The binder covers a patch of a DUF2867 domain-containing protein from a Bacillota bacterium, where arginine-rich helices lie beside a short strand and its adjoining loop. Nobody has measured binding here: all structures and outcomes are computed predictions.

The target sequence: MPKCEMWKEFIIDAERAWLRVFDSGKRSPFLSPDGAPLLRLPMRWQRRRCIYNYFRRWWGPTLAGNMLRNLPIFDRGGCLYVAAYDVPPISLNVSQVTLLEDNNERILLRAVLTGGYDEPLVINYVVKKHPLTKHYMIVARSDYEDFRYHGKRIEE

The starting binder: MKERVIERIIELYEGEAYVDEVQVYNFRRLLRKVFSRAKNKKEVLKILKELYKEAKDEEEKELVVDAWDFYLEYLELRKLRGEFIDWDEI

Structure prediction before any mutation:
């Protein structure tokens, strides 16, 4: 597989991961406190750590943690549910990936994402290879305010 | 003090990796073991590499990877807060 095509597949999978979890729930009789349907997460994601580990396939620890925190997960009766809230449009089509830098310290990628709003998004990624596991992970993503990836903590 | 550092790393671990009390207990023990032997960042990372190679199962490997990840996150957050990092300090 050509190097640019490998990175394109990596970004496609990384960008779809949050929504795959968000959309994975099945109908239940329960509602969130504000009245949204609660959808029961599948067995493979009945532990938050398992969801975190899933995101870690593509994302570094900080971004994976942010992604999990930004999922509207509710504990009820010993099970995890996701609230079926409306979310902003997400650009999931990756039309172009450019390798800007590839050295021993980091990999810089630029991708053009479409499918959310009318205008294409240009997103930059910093990718590093984990020294222990040897897996690649995204440690920084431009568009810092994206609802899936932002680091803003819920008020204490 | 080294316990103070361990406590702050555990706060990150609990807040981001969503671990249970047993995982936190094992993680704390690992950090104490590493920090009792290490004099600086370089030695912490060296010891963690050795422990990763010696790990007997995937659960042990995961714990070492967590220690690596959250120690580095702690150092980055300390740097962003304007706390200078002494390269010879943990």
């Amino acid at each position: 597989m050509p190097k640019c095509e490998m990175w394109k597949e990596f970004i496609i999978d990384a960008e779809r991961a949050w929504l795959r979890v968000f959309d994975s729930g099945k109908r239940s009789p329960f509602l969130s406190p504000d009245g949204a349907p609660l959808l029961r997460l599948p067995m493979r994601w009945q532990r938050r750590r398992c969801i975190y580990n899933y995101f870690r396939r593509w994302w570094g620890p900080t971004l994976a943690g942010n992604m999990l925190r930004n999922l509207p997960i509710f504990d009820r009766g010993g099970c995890l549910y996701v609230a079926a809230y409306d979310v902003p449009p997400i650009s999931l089509n990756v039309s172009q990936v450019t390798l800007l830098e590839d050295n021993n310290e980091r990999i810089l990628l630029r991708a053009v994402l479409t499918g959310g709003y009318d205008e294409p998004l240009v997103i930059n990624y910093v990718v590093k290879k984990h020294p222990l596991t040897k897996h690649y992970m995204i440690v920084a993503r431009s568009d810092y305010e994206d609802f899936r990836y932002h680091g803003k903590r819920i008020e204490e | 003090m080294k316990e103070r550092v361990i406590e702050r790393i555990i706060e990150l671990y609990e807040g981001e990796a969503y671990v249970d009390e047993v995982q936190v207990y094992n993680f704390r023990r690992l950090l104490r073991k590493v920090f009792s032997r290490a004099k600086n960042k370089k030695e912490v990372l060296k010891i963690l590499k050795e422990l990763y190679k010696e790990a007997k199962d995937e659960e042990e490997k995961e714990l070492v990877v967590d220690a690596w990840d959250f120690y580095l996150e702690y150092l980055e957050l300390r740097k962003l807060r304007g706390e200078f990092i002494d390269w010879d300090e943990i």

At the outset, the binder's loop from Glu16 to Val19 reaches the target's Arg48, Arg49, Tyr52, Leu68 and Arg153. The binder's helix 4 offers Glu62, Asp66 and Asp69 to target arginines, while its Val65 and Trp68 join Lys49 and Tyr52 of helix 3 around target Leu132. Each step edits the incumbent, the best design so far, and is compared with it.

Step 1 is glutamate 16 to leucine on the binder: predicted binding is far down against the incumbent. The glutamate, in the loop, forms a salt bridge with target Arg153. Leucine cannot pair with a charge and lies against target Tyr52 instead. The binder settles differently, and its Ala17 and Val65 lose contacts. The new nonpolar contact seems a poor exchange for the ion pair.

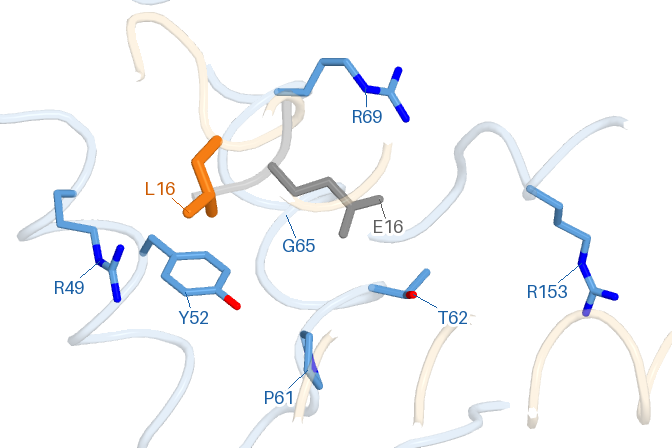
Glutamate 16 to leucine, with the old side chain gray, the new one orange and target residues, including Tyr52 and Arg153, blue. The close-ups each come from a single predicted structure, whose polar contacts are dashed; the text counts only contacts that most of the models share.

Step 2 examines glutamate 73 to aspartate, in helix 4. Modelled binding is diminished by it. The glutamate only grazes target Thr62, and the shorter aspartate grazes both Thr62 and Pro61. Such faint contacts do not explain the loss, though a charge held close to the backbone may suit this uncharged spot poorly.

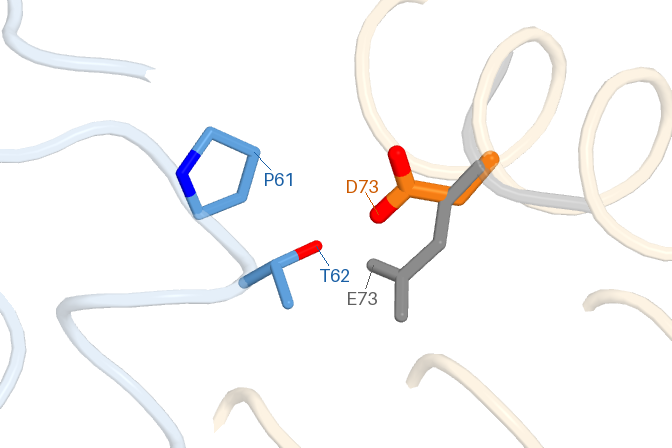
Glutamate 73 to aspartate, beside target Pro61 and Thr62.

In step 3, aspartate 66 to tryptophan is expected to make the binder far inferior to the incumbent. The helix 4 aspartate's salt bridge to target Arg49 gives way to an indole resting against that arginine. Binder Gln23 also reaches Arg49, but Glu62 no longer lies along it. Bulk apparently cannot replace the negative charge.

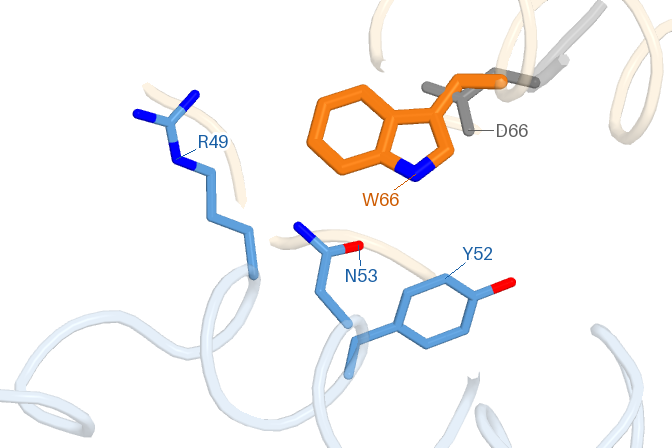
Aspartate 66 to tryptophan, with target Arg49, Tyr52 and Asn53.

Step 4 takes the binder's tyrosine 52 to isoleucine, and predicted binding falls steeply. From helix 3, the tyrosine ring covers target Leu132, which the shorter, branched isoleucine hardly reaches. A new hydrogen bond from binder Glu73 to target Thr62 does not make up the difference. The position probably needs reach and a broad face as well as hydrophobicity.

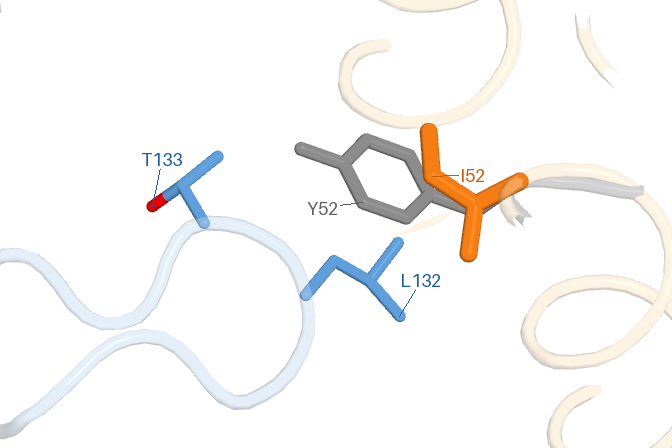
Binder tyrosine 52 to isoleucine, near target Leu132 and Thr133.

Step 5 tests aspartate 66 to glycine, which greatly weakens modelled binding. With no side chain, the position loses its bridge to target Arg49 and makes no lasting contact. Binder Tyr52 picks up target Thr133 as Val65 lets go of it. Glycine may also loosen the helix, but the missing charge is what it shares with tryptophan.

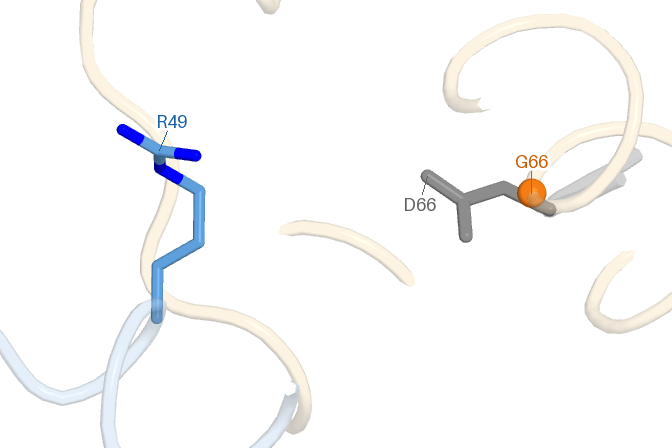
Aspartate 66 to glycine, facing target Arg49.

In step 6, aspartate 69 to serine leaves the binder far below the incumbent in predicted binding. This helix 4 aspartate bridges to target Arg56, hydrogen-bonds to His130 and touches Pro61. Serine keeps those partners and adds Met137, but holds Arg56 by a hydrogen bond alone. The binder moves, gaining backbone hydrogen bonds while its Tyr18, Lys49 and Glu62 lose packing. The charge likely helps fix its placement.

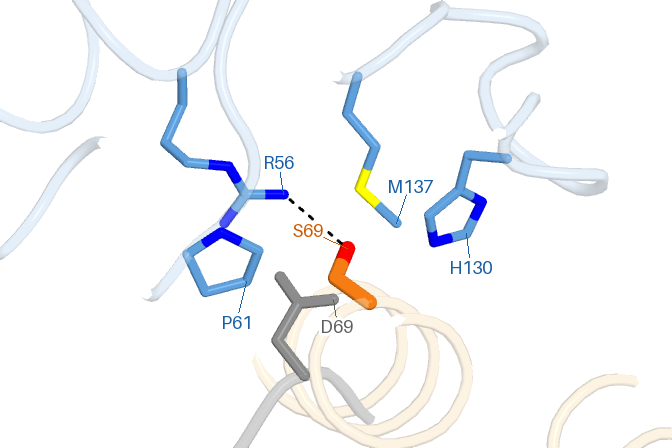
Aspartate 69 to serine, among target Arg56, Pro61, His130 and Met137.

Step 7 is glutamate 62 to valine, in helix 4: computed binding goes down. The glutamate lies along target Arg49, pairs with its charge and hydrogen-bonds to Asn53. Valine, short and nonpolar, merely brushes Arg49. Binder Leu45 and Val65 gain contacts near target Pro131, but these seem not to repay the lost polar ones.

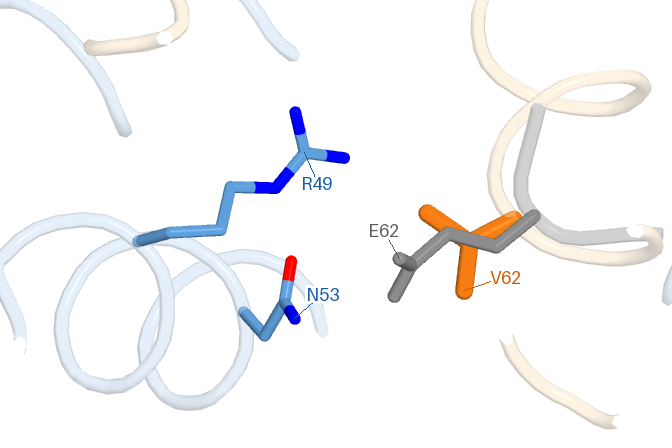
Glutamate 62 to valine, with target Arg49 and Asn53.

Step 8 examines aspartate 66 to serine. Predicted binding is sharply reduced. Serine is small and polar, yet forms no stable contact in place of the bridge to target Arg49, and binder Tyr18 slips off target Leu68. Large, absent and polar side chains all fare badly here, which points to the carboxylate itself.

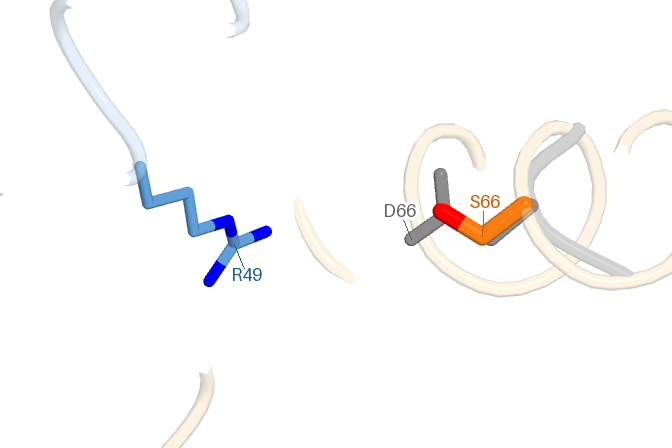
Aspartate 66 to serine, opposite target Arg49.

In step 9, glutamate 62 to histidine presumably makes the binder far inferior to the incumbent in binding. Histidine can form hydrogen bonds, but only skims target Arg49 and Asn53, both of which the glutamate engages directly. Binder Tyr13 gains a hydrogen bond to Arg49 without rescuing the design. As with valine, losing the flexible acid is the likely cause.

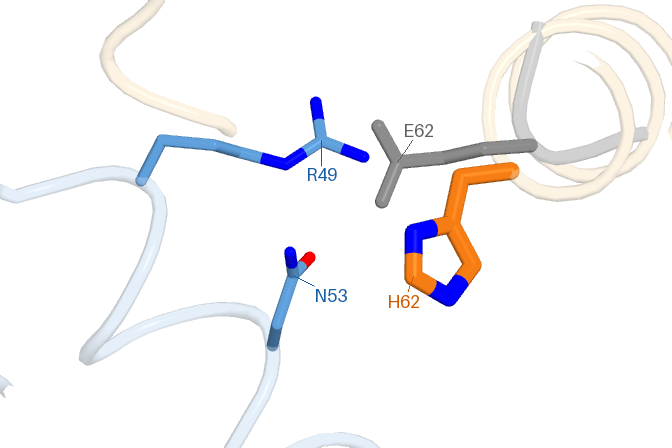
Glutamate 62 to histidine, next to target Arg49 and Asn53.

Step 10 is glutamate 73 to isoleucine: predicted binding is up, and the edited design becomes the incumbent. Where glutamate only grazes target Thr62, isoleucine sits against Pro61. A hydrocarbon side chain plausibly suits the proline ring better than either acid does. Elsewhere, binder Glu16 gains a bridge to target Arg69, Leu45 meets Pro131 and Tyr52 meets Thr133, while binder Ala17 and Trp68 lose some packing, so the benefit may not be purely local.

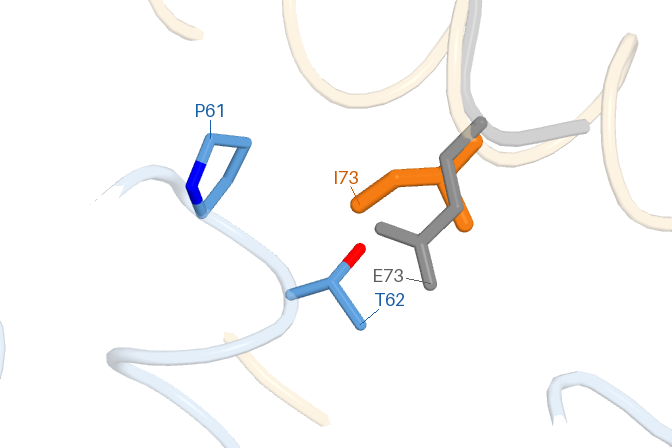
Glutamate 73 to isoleucine, by target Pro61 and Thr62.

Step 11 tests glutamate 76 to methionine, further along helix 4. Modelled binding is essentially unaffected, and the incumbent stays. Neither side chain holds a consistent contact with the target in this comparison. Binder Ala17 and Trp68 regain their packing and Leu45 loses its own, to no clear net effect.

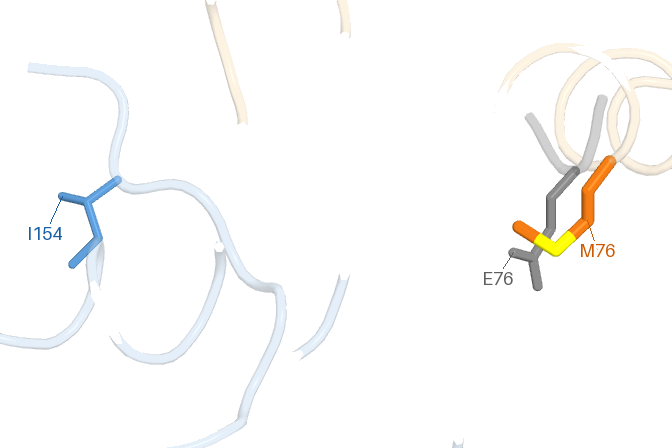
Glutamate 76 to methionine, with target Ile154.

In step 12, arginine 81 to tyrosine leaves expected binding on par with the incumbent, and is not carried forward. Neither residue at this late helix 4 position engages the target reliably, which probably explains why trading a charge for a ring matters so little.

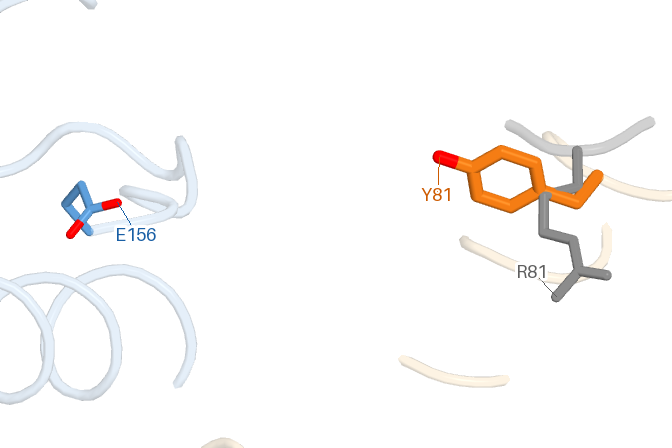
Arginine 81 to tyrosine, with target Glu156.

Step 13 is alanine 17 to proline, in the loop: computed binding rises, giving a new incumbent that also retains Ile73. The alanine just brushes target Arg49, whereas proline nestles against Leu68 and Arg69. Binder Glu16 adds a bridge to target Lys152, and binder Tyr18 both touches and hydrogen-bonds to target Tyr52, although binder Leu45 leaves Pro131. Proline restricts the backbone, and may hold the loop in a shape that presents its neighbours well.

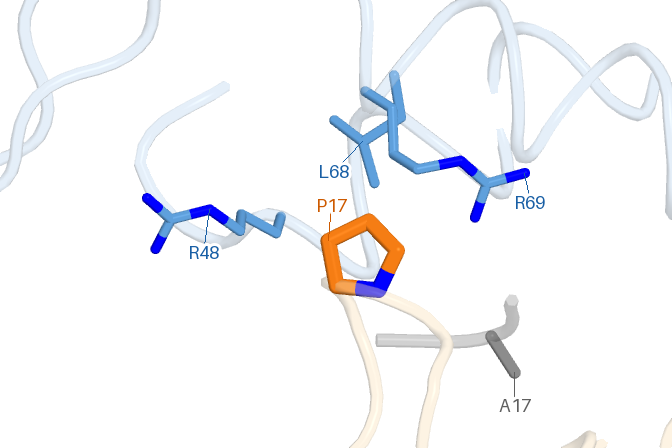
Alanine 17 to proline, with the old binder overlaid on the new pose, near target Arg48, Leu68 and Arg69.

Step 14 examines tryptophan 68 to histidine, in helix 4. Predicted binding is about unchanged, so tryptophan stays. Both rings lie against target His130, Pro131 and Leu132, suggesting that the smaller one suffices. The variant drops binder Glu16's bridge to target Lys152, along with the contacts that the incumbent's Ile73 and Glu76 now make with target Ile154, at no evident cost.

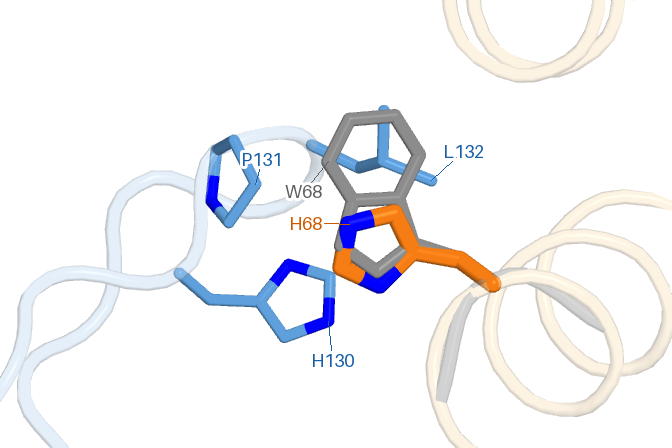
Tryptophan 68 to histidine, against target His130, Pro131 and Leu132.

In step 15, valine 64 to proline puts the binder far behind the incumbent in modelled binding. Valine has only a glancing contact with target Leu132. With proline, the binder is repositioned and the backbone here hydrogen-bonds to target Arg47, while binder Glu16 loses both bridges and Tyr18 its hydrogen bond. Proline lacks the amide hydrogen a helix uses, so it probably distorts helix 4.

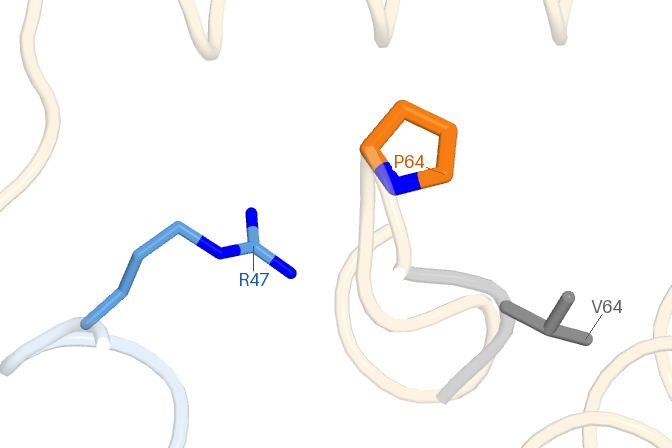
Valine 64 to proline, with the old binder overlaid on the new pose, near target Arg47.

Step 16 is glutamate 16 to valine: predicted binding is far down. The loop glutamate's bridges to target Arg69 and Lys152 are replaced by nonpolar contact with target Tyr52, much as with leucine. Binder Gly15 gains a backbone hydrogen bond to Arg69, but Tyr18 loses its bond to target Tyr52. Both variants suggest that this basic neighbourhood calls for an acid.

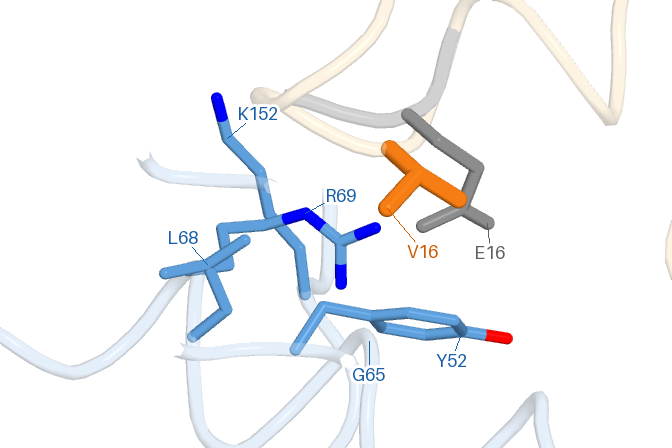
Glutamate 16 to valine, among target Tyr52, Arg69 and Lys152.

Step 17 tests arginine 8 to lysine, in helix 1. Computed binding is much the same, and the edit is not kept. The charge is preserved, and neither residue has a persistent target contact. Binder Leu45 gains some packing while Trp68 and Ile73 lose some, with little overall consequence.

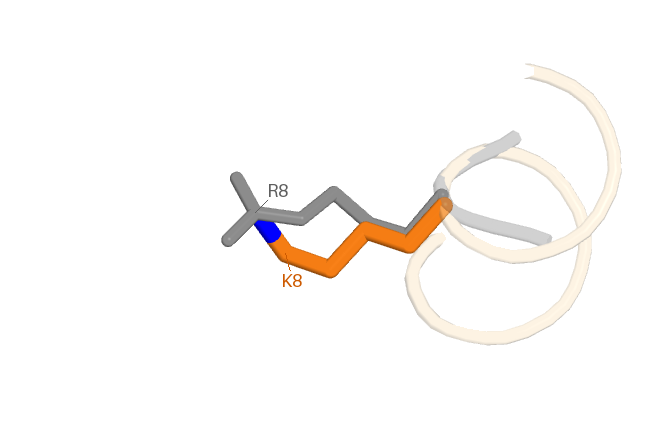
Arginine 8 to lysine, with no target residue close enough to be drawn.

The best design overall combines glutamate 73 to isoleucine with alanine 17 to proline. It is predicted to bind far better than the starting binder, with a confidently modelled interface.

Its sequence: MKERVIERIIELYEGEPYVDEVQVYNFRRLLRKVFSRAKNKKEVLKILKELYKEAKDEEEKELVVDAWDFYLIYLELRKLRGEFIDWDEI

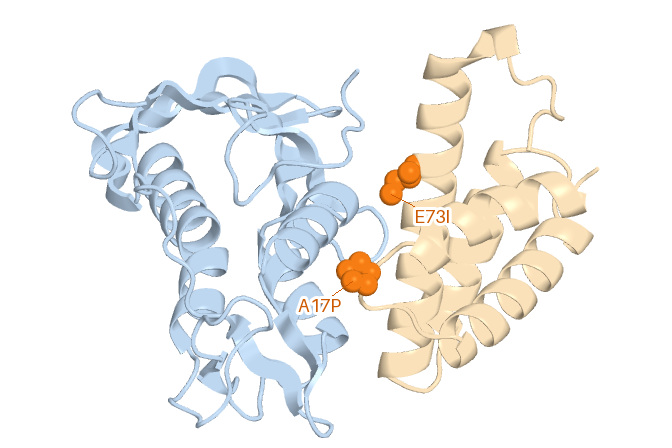
The final complex, with the target pale blue, the binder pale orange and the changed side chains, Pro17 and Ile73, as orange spheres.

The predictions favor a binder that meets this target's positive charges with acids: Glu16 for target Arg69 and Lys152, Glu62 and Asp66 for Arg49, and Asp69 for Arg56. Every uncharged replacement tried at these positions lowers predicted binding, even when it adds contacts.

Around those acids, the predictions favor close nonpolar packing: proline at binder position 17 against target Leu68 and Arg69, isoleucine at 73 against Pro61, and the binder's Tyr52 ring over Leu132. Binder position 68 accepts either ring tried, and positions 8, 76 and 81 tolerate their edits. Binder Tyr18, Lys49 and Val65 also line the interface but remain untested. The things to avoid are neutralizing the interface acids, shortening binder Tyr52 to isoleucine, placing an acid at 73 and putting proline into helix 4 at 64.